Biochemist: The target is a WYL domain-containing protein from Desmospora: MIDETLRQAIRQEVPVQMIYLDQKGCITQRWVRVQSISRADILVYCLHKRAYRRFKRERVLAAALEDWSFSRCGMTGSTGMIGVD

The starting nanobody, numbered sequentially along its chain, is: QVKLEESGGGSVQTGGSLRLTCAASGRTSSILTMGWFRQAPGKEREFVSGINKNLVTIGYADSVKGRFTISRDNAKNTVDLQMNSLKPEDTAIYYCAASHFFIRGGYELLYQYWGQGTQVTVSS

Backbone model:
Amino acid sequence: MIDETLRQAIRQEVPVQMIYLDQKGCITQRWVRVQSISRADILVYCLHKRAYRRFKRERVLAAALEDWSFSRCGMTGSTGMIGVD
Amino acid sequence: QVKLEESGGGSVQTGGSLRLTCAASGRTSSILTMGWFRQAPGKEREFVSGINKNLVTIGYADSVKGRFTISRDNAKNTVDLQMNSLKPEDTAIYYCAASHFFIRGGYELLYQYWGQGTQVTVSS
């Protein structure tokens, strides 16, 4: 379903909200225009950074085409996000 | 806004079964993923299982595989957790959670809505 959402964003030429687990274990949120999806990587244009980036597919934790609120950074085992509406 | 309400908790002997139900109300059409977490005394809250709107299970914790089954009814806006062959180690507060995202994995931060929890106690 994540991959289908990313492919839908390519077909519709719209940005997608992507939640990503970086190498430091931080969970981050960004809006991207997906350029291509390969076996291991995703090539995107990051709207806020105005730059192309490669992200590992396995580290994409969540995706949505609609704008939903999300916390920017969390540690594994953190309790600070419990009960967020 | 989405509200989640758990039911079906209680006390049972080892080897018994319980069925938990979570009912979602409010703006439920925007909920893509629902799941269950649990927290035993003195432990961190852990992912148990999740299921998306397409009725695809996103996983089970290793400790519950083969004993627990998640299911979802989109018409009723409910998610159920059938718990069979219960063990004392399953004793915990069980929380329903929901997300506007399609999700990989059981990270708490990916879920925006949480129930108040329901107690499950398994006696020896």

Structural biologist: Nothing here comes from an assay; the structures and all effects on binding are a model's predictions.

Biochemist: What does R104H+L110V do in the binder's CDR3?

Structural biologist: The modelled interface deteriorates. Originally, R104 lies against target I2 and L61 and hydrogen-bonds to the backbone of R57, V60 and L61, while binder L110 touches target I19, L61 and F70. The mutant cannot be placed reliably, so its contacts are unknown. The starting design remains the incumbent.

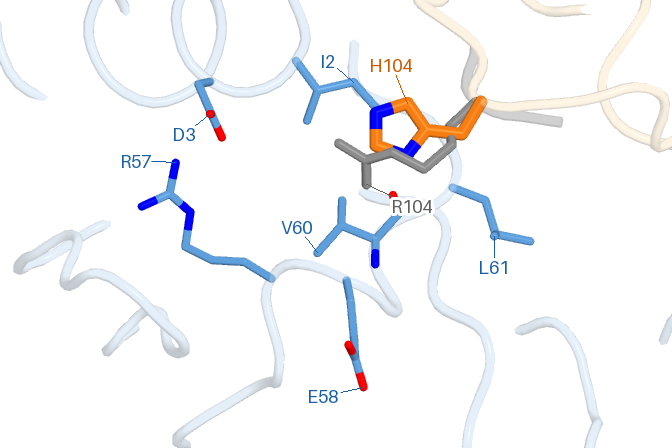
R104H near target I2, R57, V60 and L61, with the old side chain gray, the new one orange and target residues blue. Only one of the repeated predictions is pictured each time, with dashes for its possible hydrogen bonds; the description keeps to bonds found in a majority of the models.

Biochemist: And F101S+I103K, in the same loop?

Structural biologist: The modelled interface deteriorates sharply. F101 covers target Q17, I19, A62 to A64 and W68, whereas binder I103 only grazes the surface. No dependable arrangement emerges for the mutant. Serine probably covers this largely nonpolar patch poorly, though lysine may share the blame.

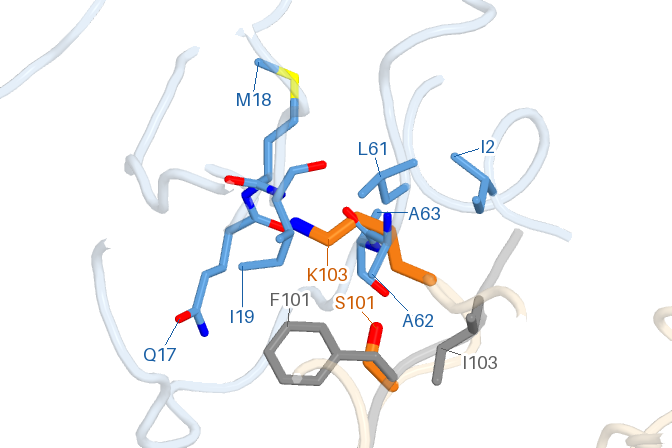
F101S+I103K overlaid on the incumbent's placement, near target I2, Q17, I19 and A62.

Biochemist: What about F101W+L109E?

Structural biologist: The modelled interface holds level, so the incumbent stays. Tryptophan covers much of the same patch and reaches target F70, and glutamate rests on target I27, which leucine only brushed. Binder F102 loses its backbone hydrogen bond to target A63, perhaps offsetting those gains.

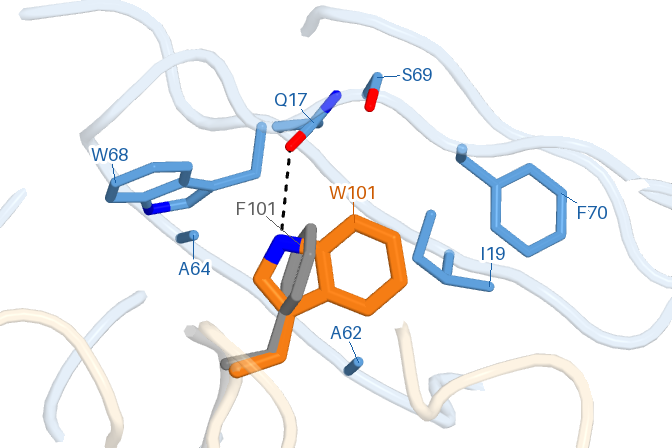
F101W among target I19, A62, W68 and F70.

Biochemist: How does F101I+F102P fare?

Structural biologist: The modelled interface is essentially no better or worse, and neither mutation is kept. Isoleucine retains only target A62, A64 and W68. Proline adds target I2 to M1 but, having no amide hydrogen, lacks the A63 bond. The binder shifts, and new contacts with target M1 and W68 may compensate.

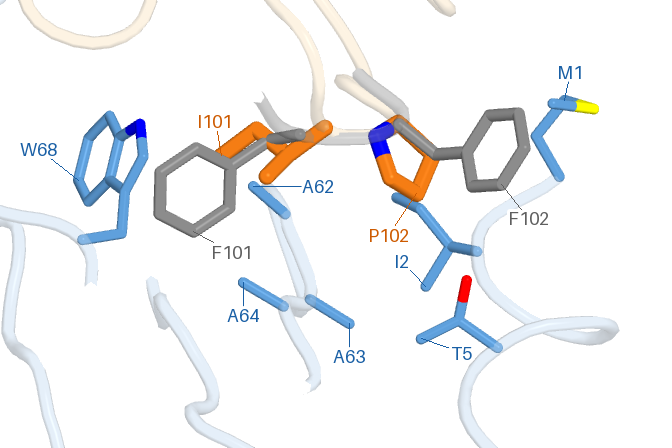
F101I+F102P beside target M1, I2, A63 and W68.

Biochemist: What happens with R104Y+Y107F?

Structural biologist: The modelled interface deteriorates greatly, with no trustworthy placement. Tyrosine probably cannot reproduce arginine's hydrogen bonds to the target backbone. But Y107, which leans on target I27 and L61, also loses its hydroxyl, so the effects are inseparable.

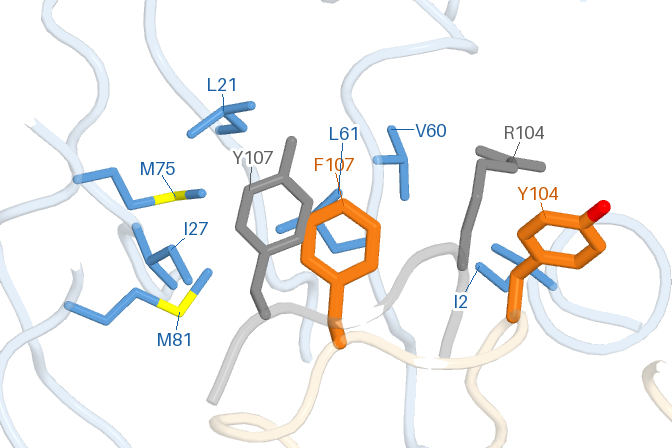
R104Y+Y107F near target I2, I27, V60 and L61.

Biochemist: And F102V+L109I?

Structural biologist: The modelled interface improves, making this the incumbent. Valine keeps the target M1 contact and A63 backbone bond while adding I2. Isoleucine settles against target F70, which leucine merely skimmed. Either branched side chain could be fitting more snugly.

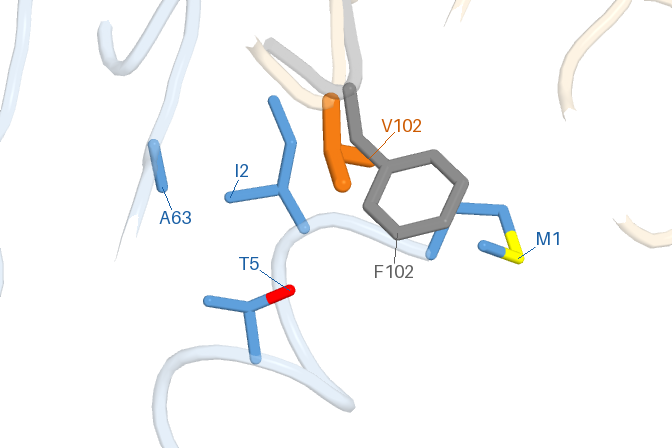
F102V beside target M1, I2, T5 and A63.

Biochemist: What comes of N54Y+F101R?

Structural biologist: A large deterioration of the modelled interface, and no credible placement. In the incumbent, CDR2's N54 touches target M1, and binder F101 covers the nonpolar patch. Burying a charge there is plausibly costly, although tyrosine could contribute.

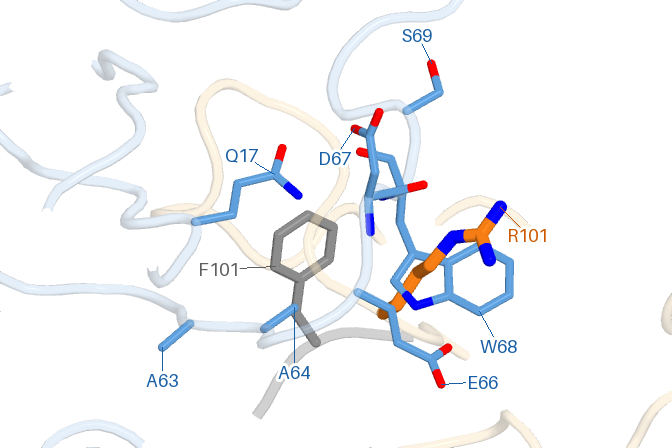
F101R overlaid on the incumbent's placement, near target Q17, A64, E66 and W68.

Biochemist: How about H100Y+F101I?

Structural biologist: The modelled interface deteriorates. Both original residues touch target W68, while the mutant's position is uncertain. Isoleucine is tolerated alongside F102P, so the trouble may be tyrosine, the pairing or the changed background.

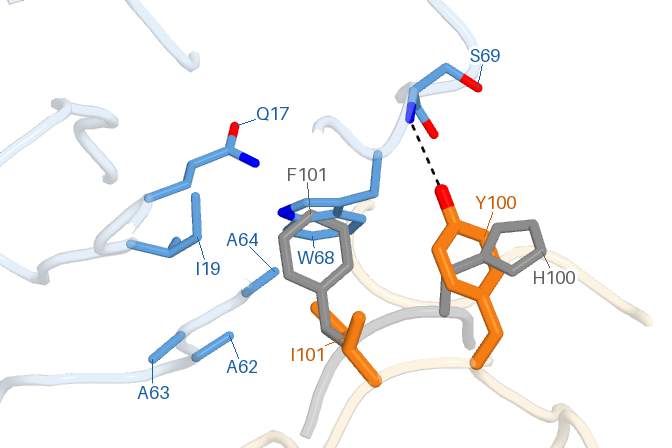
H100Y+F101I near target Q17, I19, A64 and W68.

Biochemist: What does N52D+V56F do in CDR2?

Structural biologist: It improves the modelled interface, and both mutations carry forward. Aspartate hydrogen-bonds to the backbone of target M1, which asparagine hardly reached. Phenylalanine lies against M1 where valine had no lasting contact, though binder N54 lets go. Polar and nonpolar contacts together seem to suit this end of the target chain.

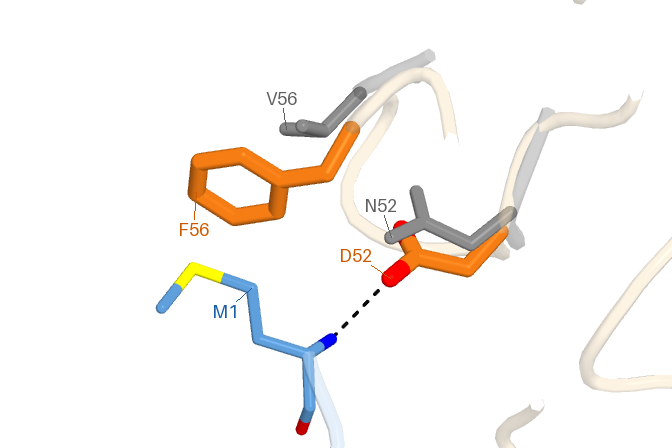
N52D+V56F around target M1.

Biochemist: And G59V+G105I, in CDR2 and CDR3?

Structural biologist: Here the modelled interface deteriorates. Neither position has a stable target contact before or after, so the effect looks indirect, perhaps through lost glycine flexibility. The binder shifts and, despite some new contacts, its F56, Y107 and I109 leave target M1, I27 and F70, respectively.

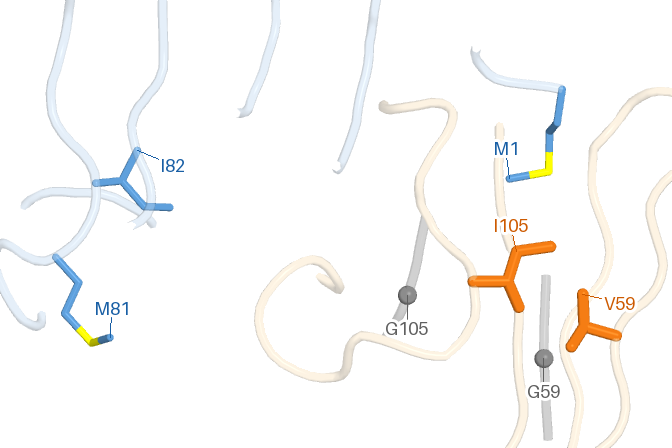
G59V+G105I with target M1, M81 and I82.

Biochemist: What about F101W+Y107Q?

Structural biologist: That pair makes the modelled interface deteriorate. Tryptophan keeps phenylalanine's contacts and adds target F70, which binder I109 releases. Glutamine only grazes target L61, where tyrosine engaged I27, L61 and T79. Since tryptophan is tolerated with L109E, losing the tyrosine ring is the likelier cause.

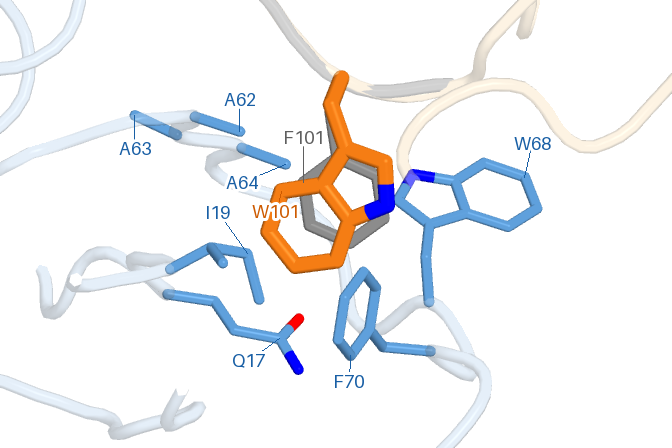
F101W among target Q17, I19, W68 and F70.

Biochemist: How does F101Y+V102A compare?

Structural biologist: The modelled interface comes out about even, leaving the incumbent in place. Tyrosine adds hydrogen bonds to target Q17 and the W68 backbone, and alanine preserves valine's contacts. However, CDR2 loses D52's bond and F56's contact with target M1 while gaining others there, so the trades may cancel.

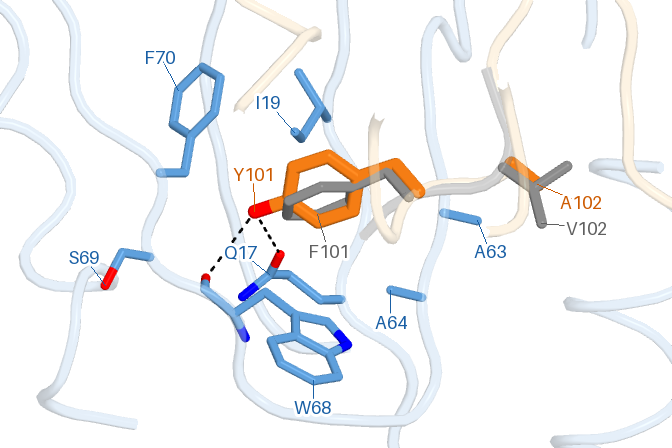
F101Y+V102A near target Q17, A63, W68 and F70.

Biochemist: And D52M+H100S+L110F?

Structural biologist: The modelled interface deteriorates severely, leaving no reliable arrangement. The mutant replaces the aspartate bonded to target M1, the histidine against W68 and the leucine among I19, L61, A62 and F70. Lost contacts or crowding by phenylalanine could be responsible.

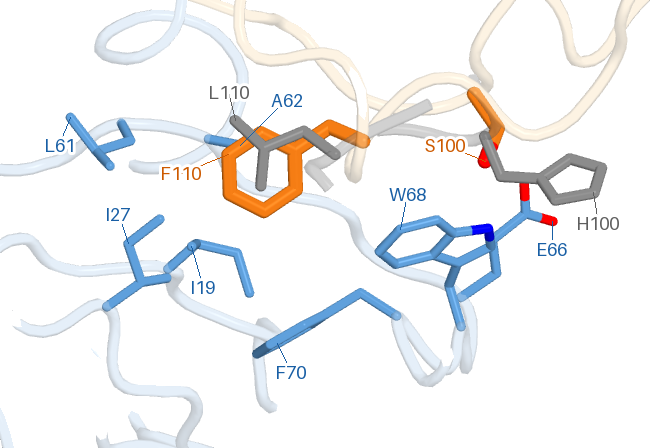
H100S+L110F near target I19, L61, W68 and F70.

Biochemist: What happens with L32A+H100R+I109F?

Structural biologist: The modelled interface improves, and this becomes the incumbent. Arginine exchanges histidine's contact with target W68 for a hydrogen bond to Q17, and position 109 moves from target F70 to I27. Position 32, in CDR1, has no persistent contact either way. The binder shifts, its S30 and F101 leaving target W68 and its Y107 leaving target I27. Arginine's reach and the larger nonpolar ring may both help, but neither is isolated.

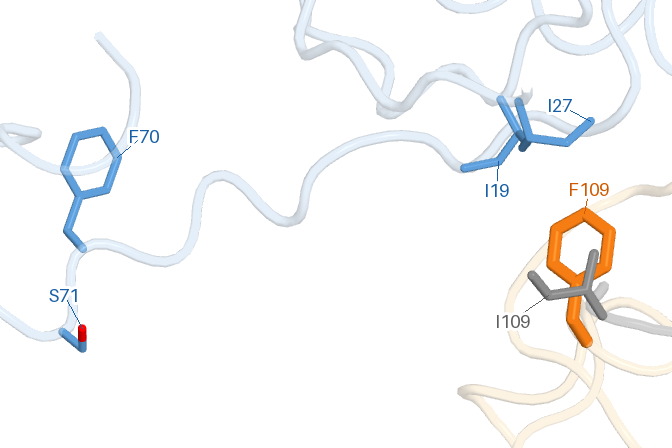
I109F near target I19, I27 and F70.

Biochemist: What does N54Q+V102T give?

Structural biologist: An improvement in the modelled interface, so both are kept. The longer glutamine reaches target E4, where asparagine had no stable partner. Threonine, shaped like valine, retains target M1, I2 and the A63 bond, and adds a hydrogen bond to T5. Either addition could explain the gain.

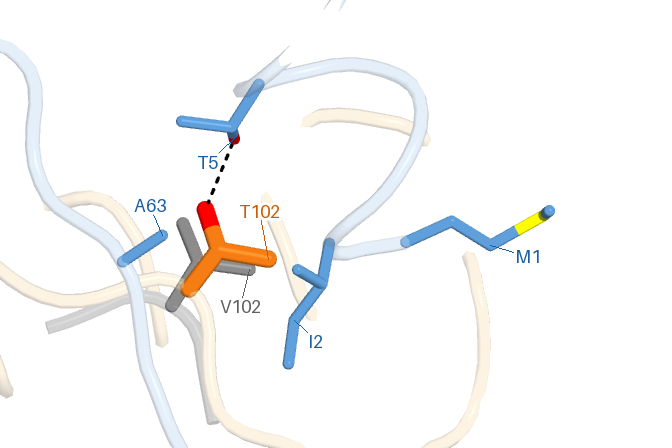
V102T beside target M1, I2, T5 and A63.

Biochemist: And R100W+F109A?

Structural biologist: The modelled interface deteriorates steeply. The incumbent's R100 bonds to target Q17 and forms a salt bridge with E66, whereas uncharged tryptophan just brushes Q17 and A64. Alanine gives up phenylalanine's contact with target I27, and binder L110 leaves target A62. Both polar and nonpolar losses may matter.

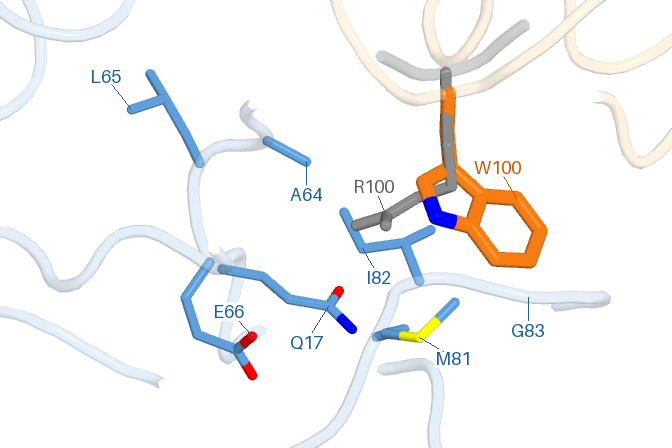
R100W near target Q17, A64 and E66.

Biochemist: Which design comes out best overall?

Structural biologist: The one carrying L32A+N52D+N54Q+V56F+H100R+F102T+L109F. Its modelled interface improves greatly on the start, though the predicted interface is only moderately confident: QVKLEESGGGSVQTGGSLRLTCAASGRTSSIATMGWFRQAPGKEREFVSGIDKQLFTIGYADSVKGRFTISRDNAKNTVDLQMNSLKPEDTAIYYCAASRFTIRGGYEFLYQYWGQGTQVTVSS

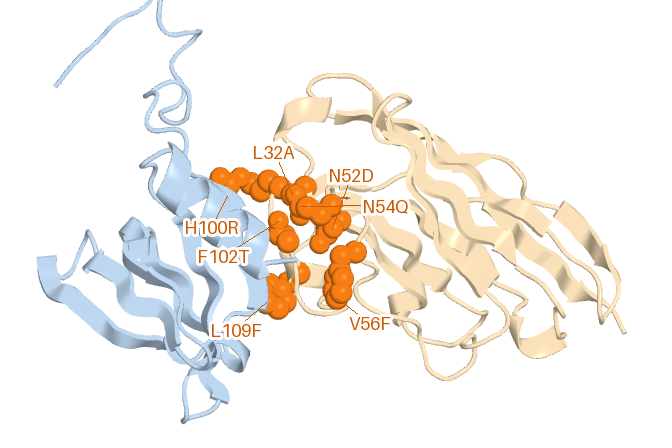
The final complex, with the target pale blue, the binder pale orange and side chains differing from the start as orange spheres.

Biochemist: So what does this target want from a binder?

Structural biologist: The predictions favor a CDR3 that covers the target's nonpolar strand surface: an aromatic at 101 over target I19 and A62 to A64, with binder Y107, F109 and L110 against target L61, I27 and I19, respectively. They favor arginines at 104, for target backbone bonds, and at 100, for target Q17 and E66. Position 102 suits a compact residue that keeps the backbone bond to target A63, with threonine also reaching T5. In CDR2, D52 and F56 hold target M1, and Q54 meets target E4.

As for what to avoid, the predictions disfavor mutants that put serine or arginine at 101, replace binder R104, Y107 or L110, enlarge glycines 59 and 105, or remove R100 and F109 together. Every mutant combines mutations, so each single-position preference remains an inference.